# Mutating a minibinder against a Lactococcus phage protein

The target is a phage protein from Lactococcus, or possibly one domain of it, and the design is a 68-residue minibinder.

Target sequence: MTPKQKLLNDIKEGMTNGSVTLSVDIVIPDMPRKETVINHRDNFLVKHDYYEKAYDDSLRLLTNSEIRIASYRIGTNYVEVPE

Starting binder: MSEAMRELLAFIEQILRNPENFEGDRRVPYLAELARLHRAATGKPLPAPEGISSLEAVRELYERLRAQ

The two are predicted to dock like this:
């Protein structure tokens, strides 16, 4: 299972198990700290579709592969994404 | 003022004029470009206090750069 498939599956499971928050930590080149994007469950479907279209199978941004999702948390489930 | 600084300030003004683009995941490409332009203009990475991820932080950076 690719990192992208795992993220998309975890978001879908979060929609059904009562998870409230999706937190995504993004590495951006030349920034000293990861950027965190936080989404409420009301946006889980929109974000599922966004990540499906905007990121490759390794969770690197299609328009700039130096930008990548390094980890995410949905509810109590925390996942580190391999580099 | 250098050309690199003019480009940086103009890009920050674009962010401040279009604040709806600086939300959630939409911020990510703007942060990447901001970091690149800041390095080009100052030789340094973006300051990273609580991160430069809010419009307030972007405005504070803008005012500080213009005061130089």
């Amino acid at each position: 299972m690719t990192p992208k498939q795992k993220l998309l599956n975890d978001i879908k499971e979060g929609m059904t198990n009562g998870s409230v928050t999706l937190s995504v930590d993004i590495v951006i080149p030349d920034m000293p700290r990861k950027e965190t994007v936080i989404n409420h469950r009301d946006n889980f479907l929109v974000k599922h579709d966004y990540y499906e279209k905007a990121y490759d199978d390794s969770l690197r941004l299609l328009t700039n592969s130096e930008i990548r999702i390094a980890s995410y948390r949905i509810g109590t489930n925390y996942v580190e994404v391999p580099e | 003022m250098s050309e690199a600084m003019r480009e940086l300030l103009a890009f920050i003004e674009q962010i401040l004029r279009n604040p709806e683009n600086f939300e959630g995941d939409r911020r990510v490409p703007y942060l990447a470009e901001l970091a690149r332009l800041h390095r080009a203009a100052t030789g340094k990475p973006l300051p990273a206090p609580e991160g430069i991820s809010s419009l307030e932080a972007v405005r504070e950076l803008y005012e500080r750069l213009r005061a130089q």

The binder meets the target mainly through its second helix. There, D25 sits against target V37, Y50 and Y51, forming a salt bridge with target K47 and a hydrogen bond with Y51. The binder's R27 and R39 pair with target E35 and D30 respectively. Between them, binder V28 and L31 cover a largely hydrophobic patch. The loop after this helix reaches target P32 and R33.

All structures and binding effects here are computed, not measured, and may be mistaken. Each variant is compared with its parent, the best design up to that point.

## 1. D25→M, A32→G, A35→V and A48→L

This four-mutation variant ranks far lower than the starting design, and no reliable complex emerges. Methionine cannot reproduce the salt bridge from binder D25 to target K47, and glycine may loosen the helix. With the changes made together, no single one can be blamed.

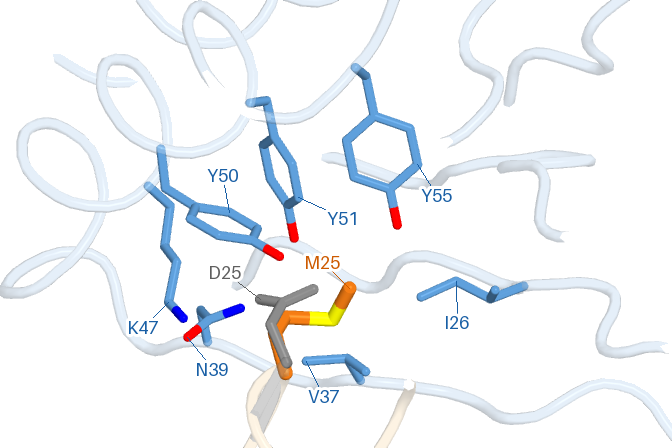
D25→M overlaid on the parent's pose near target K47, Y50 and Y51, with the old side chain gray, the new one orange and target residues blue. Only one of the repeated predictions is pictured each time, with dashes for its possible hydrogen bonds; the discussion ignores those that don't recur across predictions.

## 2. R39→N

Asparagine here is predicted to weaken binding sharply. The parent's R39 forms a salt bridge with target D30, while the variant has no dependable placement. A shorter, neutral side chain probably lacks both the reach and the charge this pairing needs.

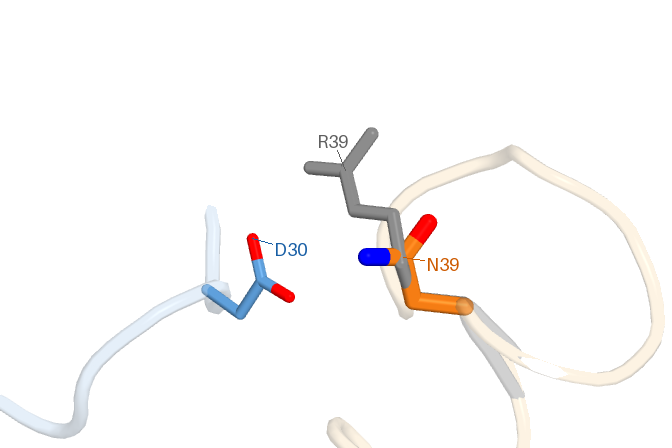
R39→N overlaid on the parent's pose beside target D30.

## 3. R27→F

R27→F ranks much lower. The binder's arginine pairs with target E35 and hydrogen bonds to the backbone of target T36. A phenyl ring can do neither, which may be why the binding mode becomes uncertain.

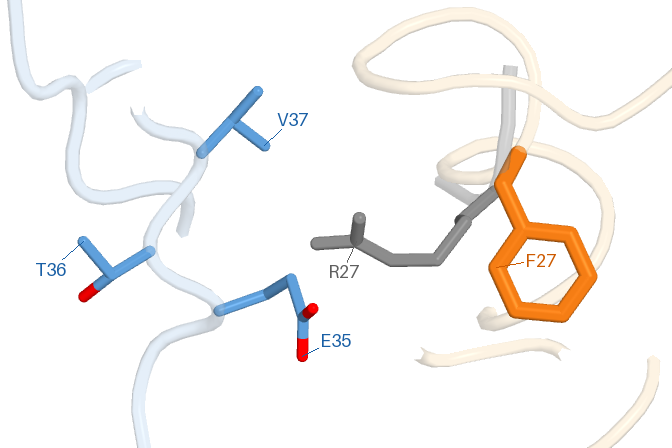
R27→F near target E35, T36 and V37.

## 4. V28→A

Trimming this valine is predicted to weaken binding greatly. Binder V28 nestles against target I26, I28 and I67. Alanine likely leaves that hydrophobic patch underfilled, though the modelled complex is too uncertain to show it.

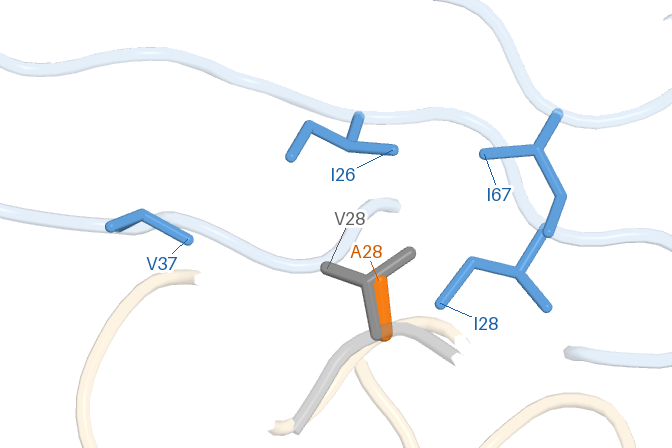
V28→A overlaid on the parent's pose among target I26, I28, V37 and I67.

## 5. D25→W

The tryptophan variant ranks far below the parent and finds no convincing fit. An aromatic ring might seem a natural partner for target Y50 and Y51, but it brings considerable bulk and removes the charge facing target K47. Either could be the problem.

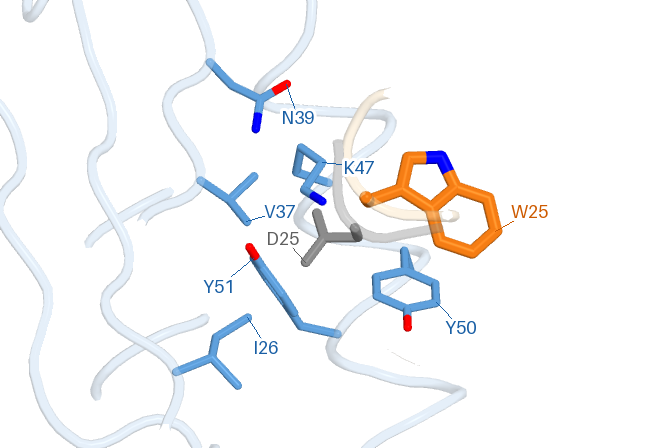
D25→W near target K47, Y50 and Y51.

## 6. A35→R, P45→E, L46→Y and S53→G

Together, these mutations rank much lower. In the parent, binder A35 rests against target D30, P45 and L46 graze that same residue, and S53 brushes target E35. Arginine could crowd the site, or glutamate could repel D30, but there is no trustworthy structure to tell these possibilities apart.

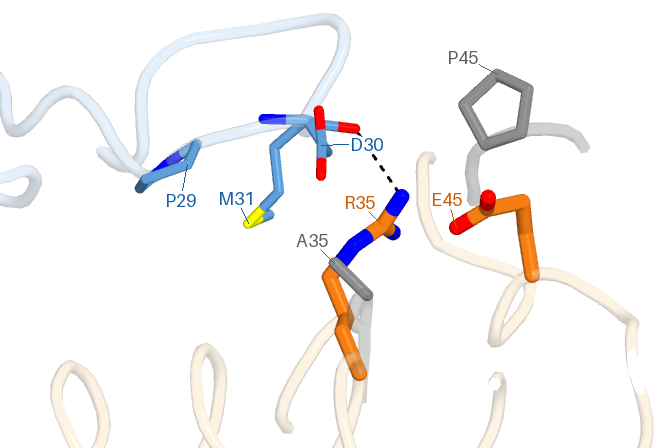
A35→R and P45→E near target P29, D30 and M31.

## 7. A48→L

On its own, A48→L is predicted to strengthen binding. The binder's alanine lies against target P32, whereas the leucine makes a backbone hydrogen bond with target R33. Nearby, binder L46 gains a backbone-to-backbone hydrogen bond with target D30, and binder E50 forms a salt bridge with R33.

The benefit seems to come from reseating the loop more than from burying the leucine. The mutation also appears in variant 1, so a useful change can hide in a poor combination. L48 is carried forward.

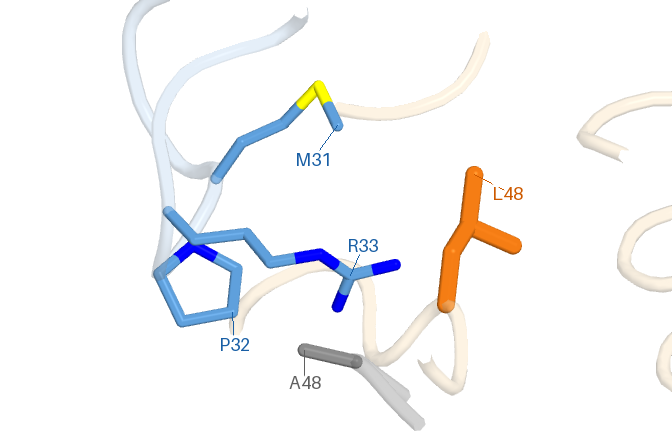
A48→L beside target M31, P32 and R33.

## 8. D25→E, L46→P, L48→F and S54→Y

This combination ranks far lower than the new parent. Binder E25 keeps the aspartate's contacts, while binder F48 and Y54 settle against target M31 and E35 respectively. However, binder P46 loses the backbone bond to target D30, and binder R27 loses its bond to target T36. The added aromatic contacts apparently fail to compensate, although no mutation is isolated here.

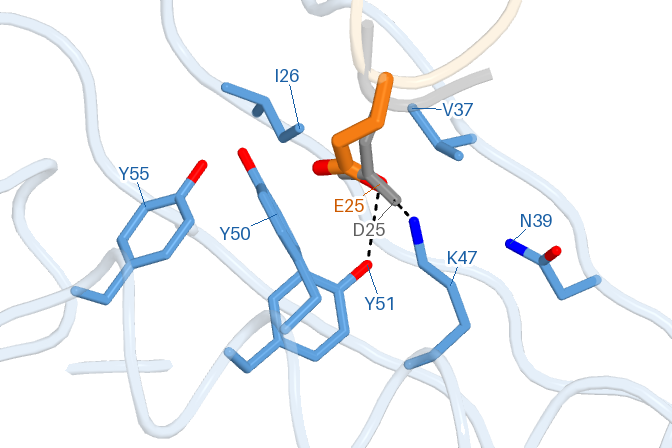
D25→E near target V37, K47, Y50 and Y51.

## 9. A35→L

A leucine at position 35 is predicted to weaken binding severely, and the binder can no longer be placed with confidence. Its A35 sits directly against target D30, so a large, greasy side chain probably crowds that charged loop residue.

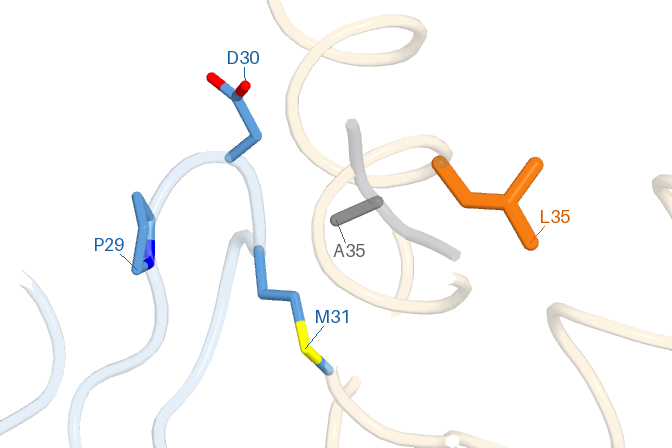
A35→L overlaid on the parent's pose near target P29, D30 and M31.

## 10. G24→M

G24→M ranks higher. Binder G24 only skims target V37, but methionine reaches across both V37 and target N39. Farther away, binder G51 gains a backbone bond with target T36, and binder I52 meets target T36 and I38.

This broader coverage of the target's strand plausibly outweighs the losses, which include the bond from binder L48 to target R33. The new parent carries M24 and L48.

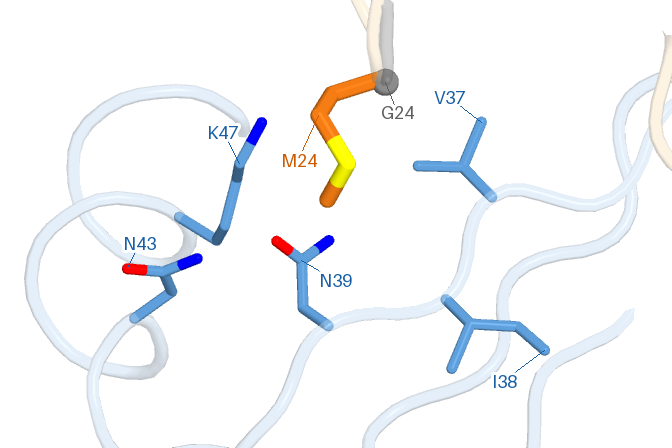
G24→M beside target V37, I38 and N39.

## 11. L31→R

Arginine at this position ranks far lower and yields no credible complex. Binder L31 touches target I28, M31 and E35. Although the glutamate offers a possible charge partner, the other two are hydrophobic and are probably better served by leucine.

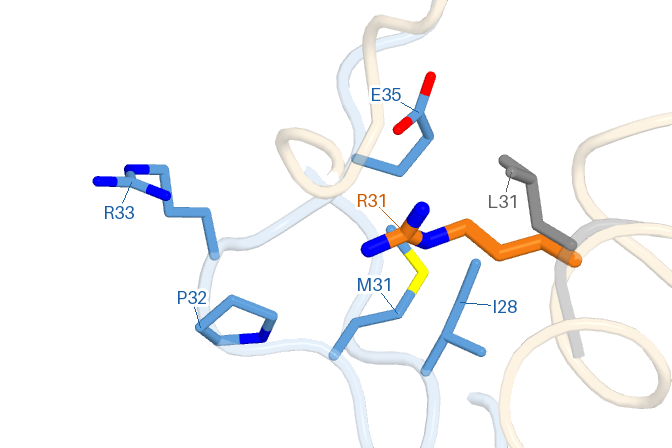
L31→R overlaid on the parent's pose near target I28, M31 and E35.

## 12. V28→A

On the current parent, V28→A is again predicted to weaken binding greatly. This time the structure is interpretable: the alanine still touches target I28 and I67 but no longer reaches target I26. The binder's backbone bonds to target D30 and T36 also disappear, despite some gains elsewhere. Both alanine variants suggest that valine's extra bulk helps seat the helix.

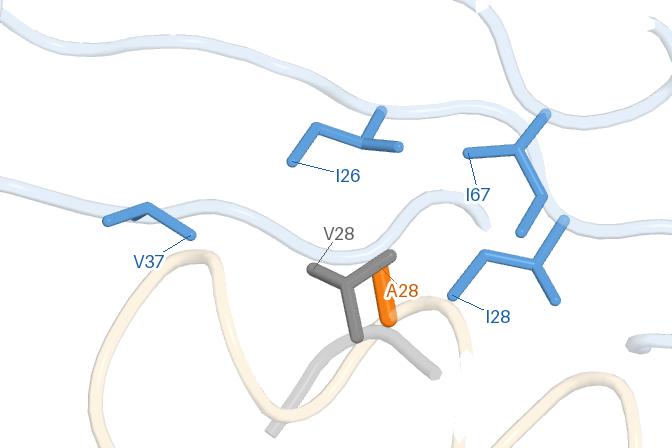
V28→A among target I26, I28, V37 and I67.

## 13. R27→L

The leucine variant ranks well below the parent, by a large margin, and its binding mode is unresolved. Like phenylalanine, leucine offers no charge to target E35 and no side-chain hydrogen bond to the backbone of target T36. Those polar interactions seem to be what matters here.

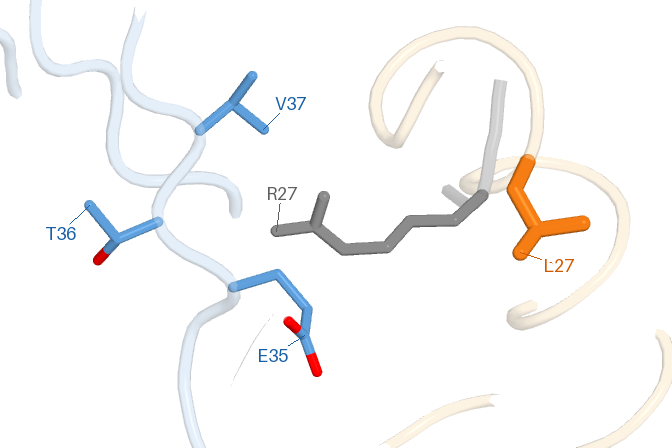
R27→L near target E35, T36 and V37.

## 14. S53→N

Small as it looks, S53→N is predicted to weaken binding a great deal. In this parent, binder S53 hydrogen bonds with target E35, including through a backbone contact. Asparagine still bonds to E35 and leans against it, but that backbone contact goes, as do the bonds from binder L46 to target D30 and binder G51 to target T36. The larger side chain may push the loop out of position.

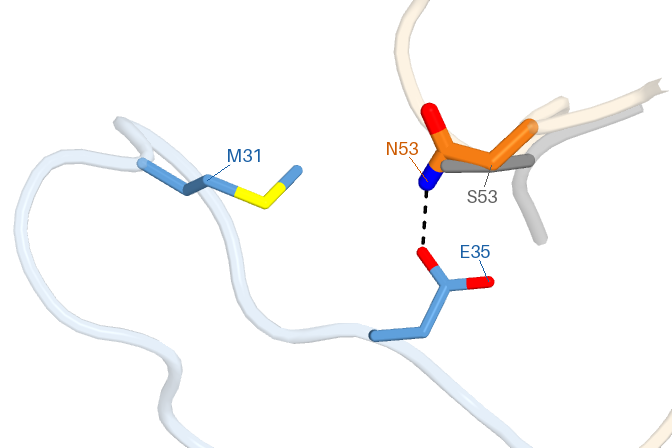
S53→N beside target M31 and E35.

## 15. D25→T, V28→T, A32→R and I52→A

This set ranks far lower, with no reliable arrangement of the two proteins. On the binder, it removes the charge facing target K47, puts polar groups near target I67, and shortens the side chain touching target T36 and I38. Each is a plausible cost, but their effects cannot be separated.

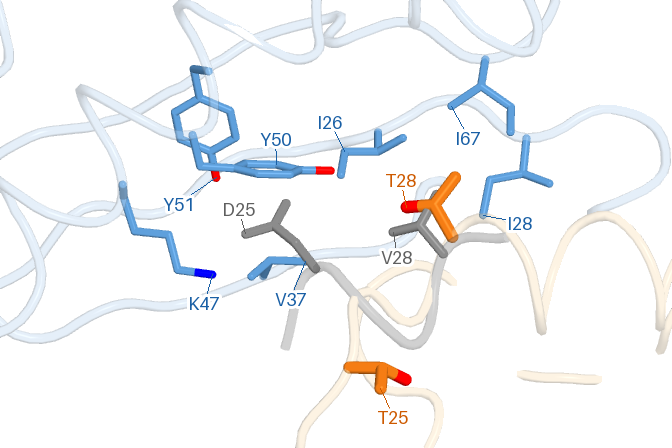
D25→T and V28→T overlaid on the parent's pose near target I26, I28, K47, Y51 and I67.

## 16. D25→E

Alone, D25→E is predicted to weaken binding, though less drastically than the tryptophan. Glutamate preserves the links to target K47 and Y51, and some contacts appear around target P32 and R33. Yet binder G51 and I52 lose their hold on target T36 and I38. The longer side chain may keep its own partners by shifting the rest of the binder.

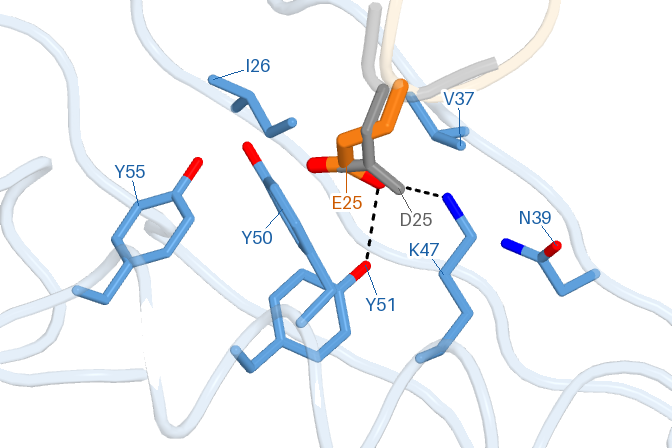
D25→E beside target V37, K47, Y50 and Y51.

## 17. E23→V, M24→G, P47→E and E50→S

These four mutations together rank higher than the parent. Binder V23 makes no lasting target contact, and restoring G24 gives up the methionine's coverage. In the binder's loop, E47 and P45 now rest against target P32, S50 brushes target R33, and L48 regains its backbone bond to R33.

Binder G51 and I52 let go of target T36, and binder V28 loses target I28. A better fit around target P32 may outweigh these losses, but the credit belongs to the whole set, which is kept.

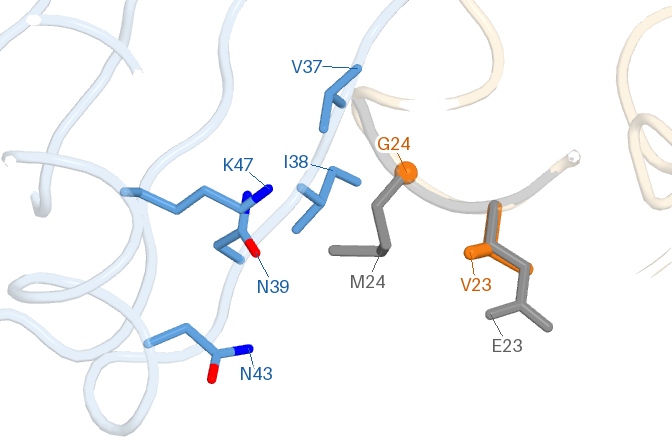
M24→G and E23→V near target V37, I38 and N39.

## What this target wants

Variant 17 is the best design overall. It ranks far higher than the start, has a confidently modelled interface, and carries E23→V, P47→E, A48→L and E50→S.

Final binder: MSEAMRELLAFIEQILRNPENFVGDRRVPYLAELARLHRAATGKPLELPSGISSLEAVRELYERLRAQ

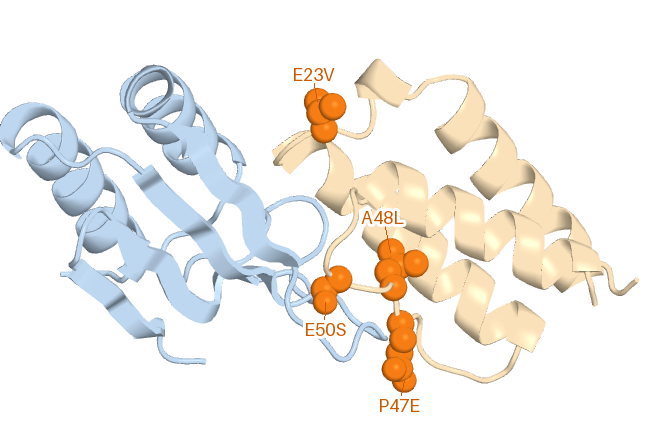
The final complex, with the target pale blue, the binder pale orange and side chains that differ from the start shown as orange spheres.

The predictions favor a second helix that combines charged anchors with a hydrophobic center. On the binder, position 25 suits a short acid facing target K47 and Y51, while positions 27 and 39 suit arginines facing target E35 and D30. Binder V28 supplies branched, nonpolar bulk against target I26 and I67, and binder L31 covers target I28 and M31. Binder position 35 appears to need a small side chain next to target D30.

Beyond the helix, they favor a loop that lies close along target D30 to R33, with backbone hydrogen bonds from binder L46 and L48. Serine is preferred over asparagine at binder position 53. Methionine at binder position 24 helps in one setting, but the best design does without it.

The changes to avoid, according to these predictions, are removing the binder's anchoring charges, lengthening D25, shrinking V28, putting a charge at position 31, and adding bulk at position 35.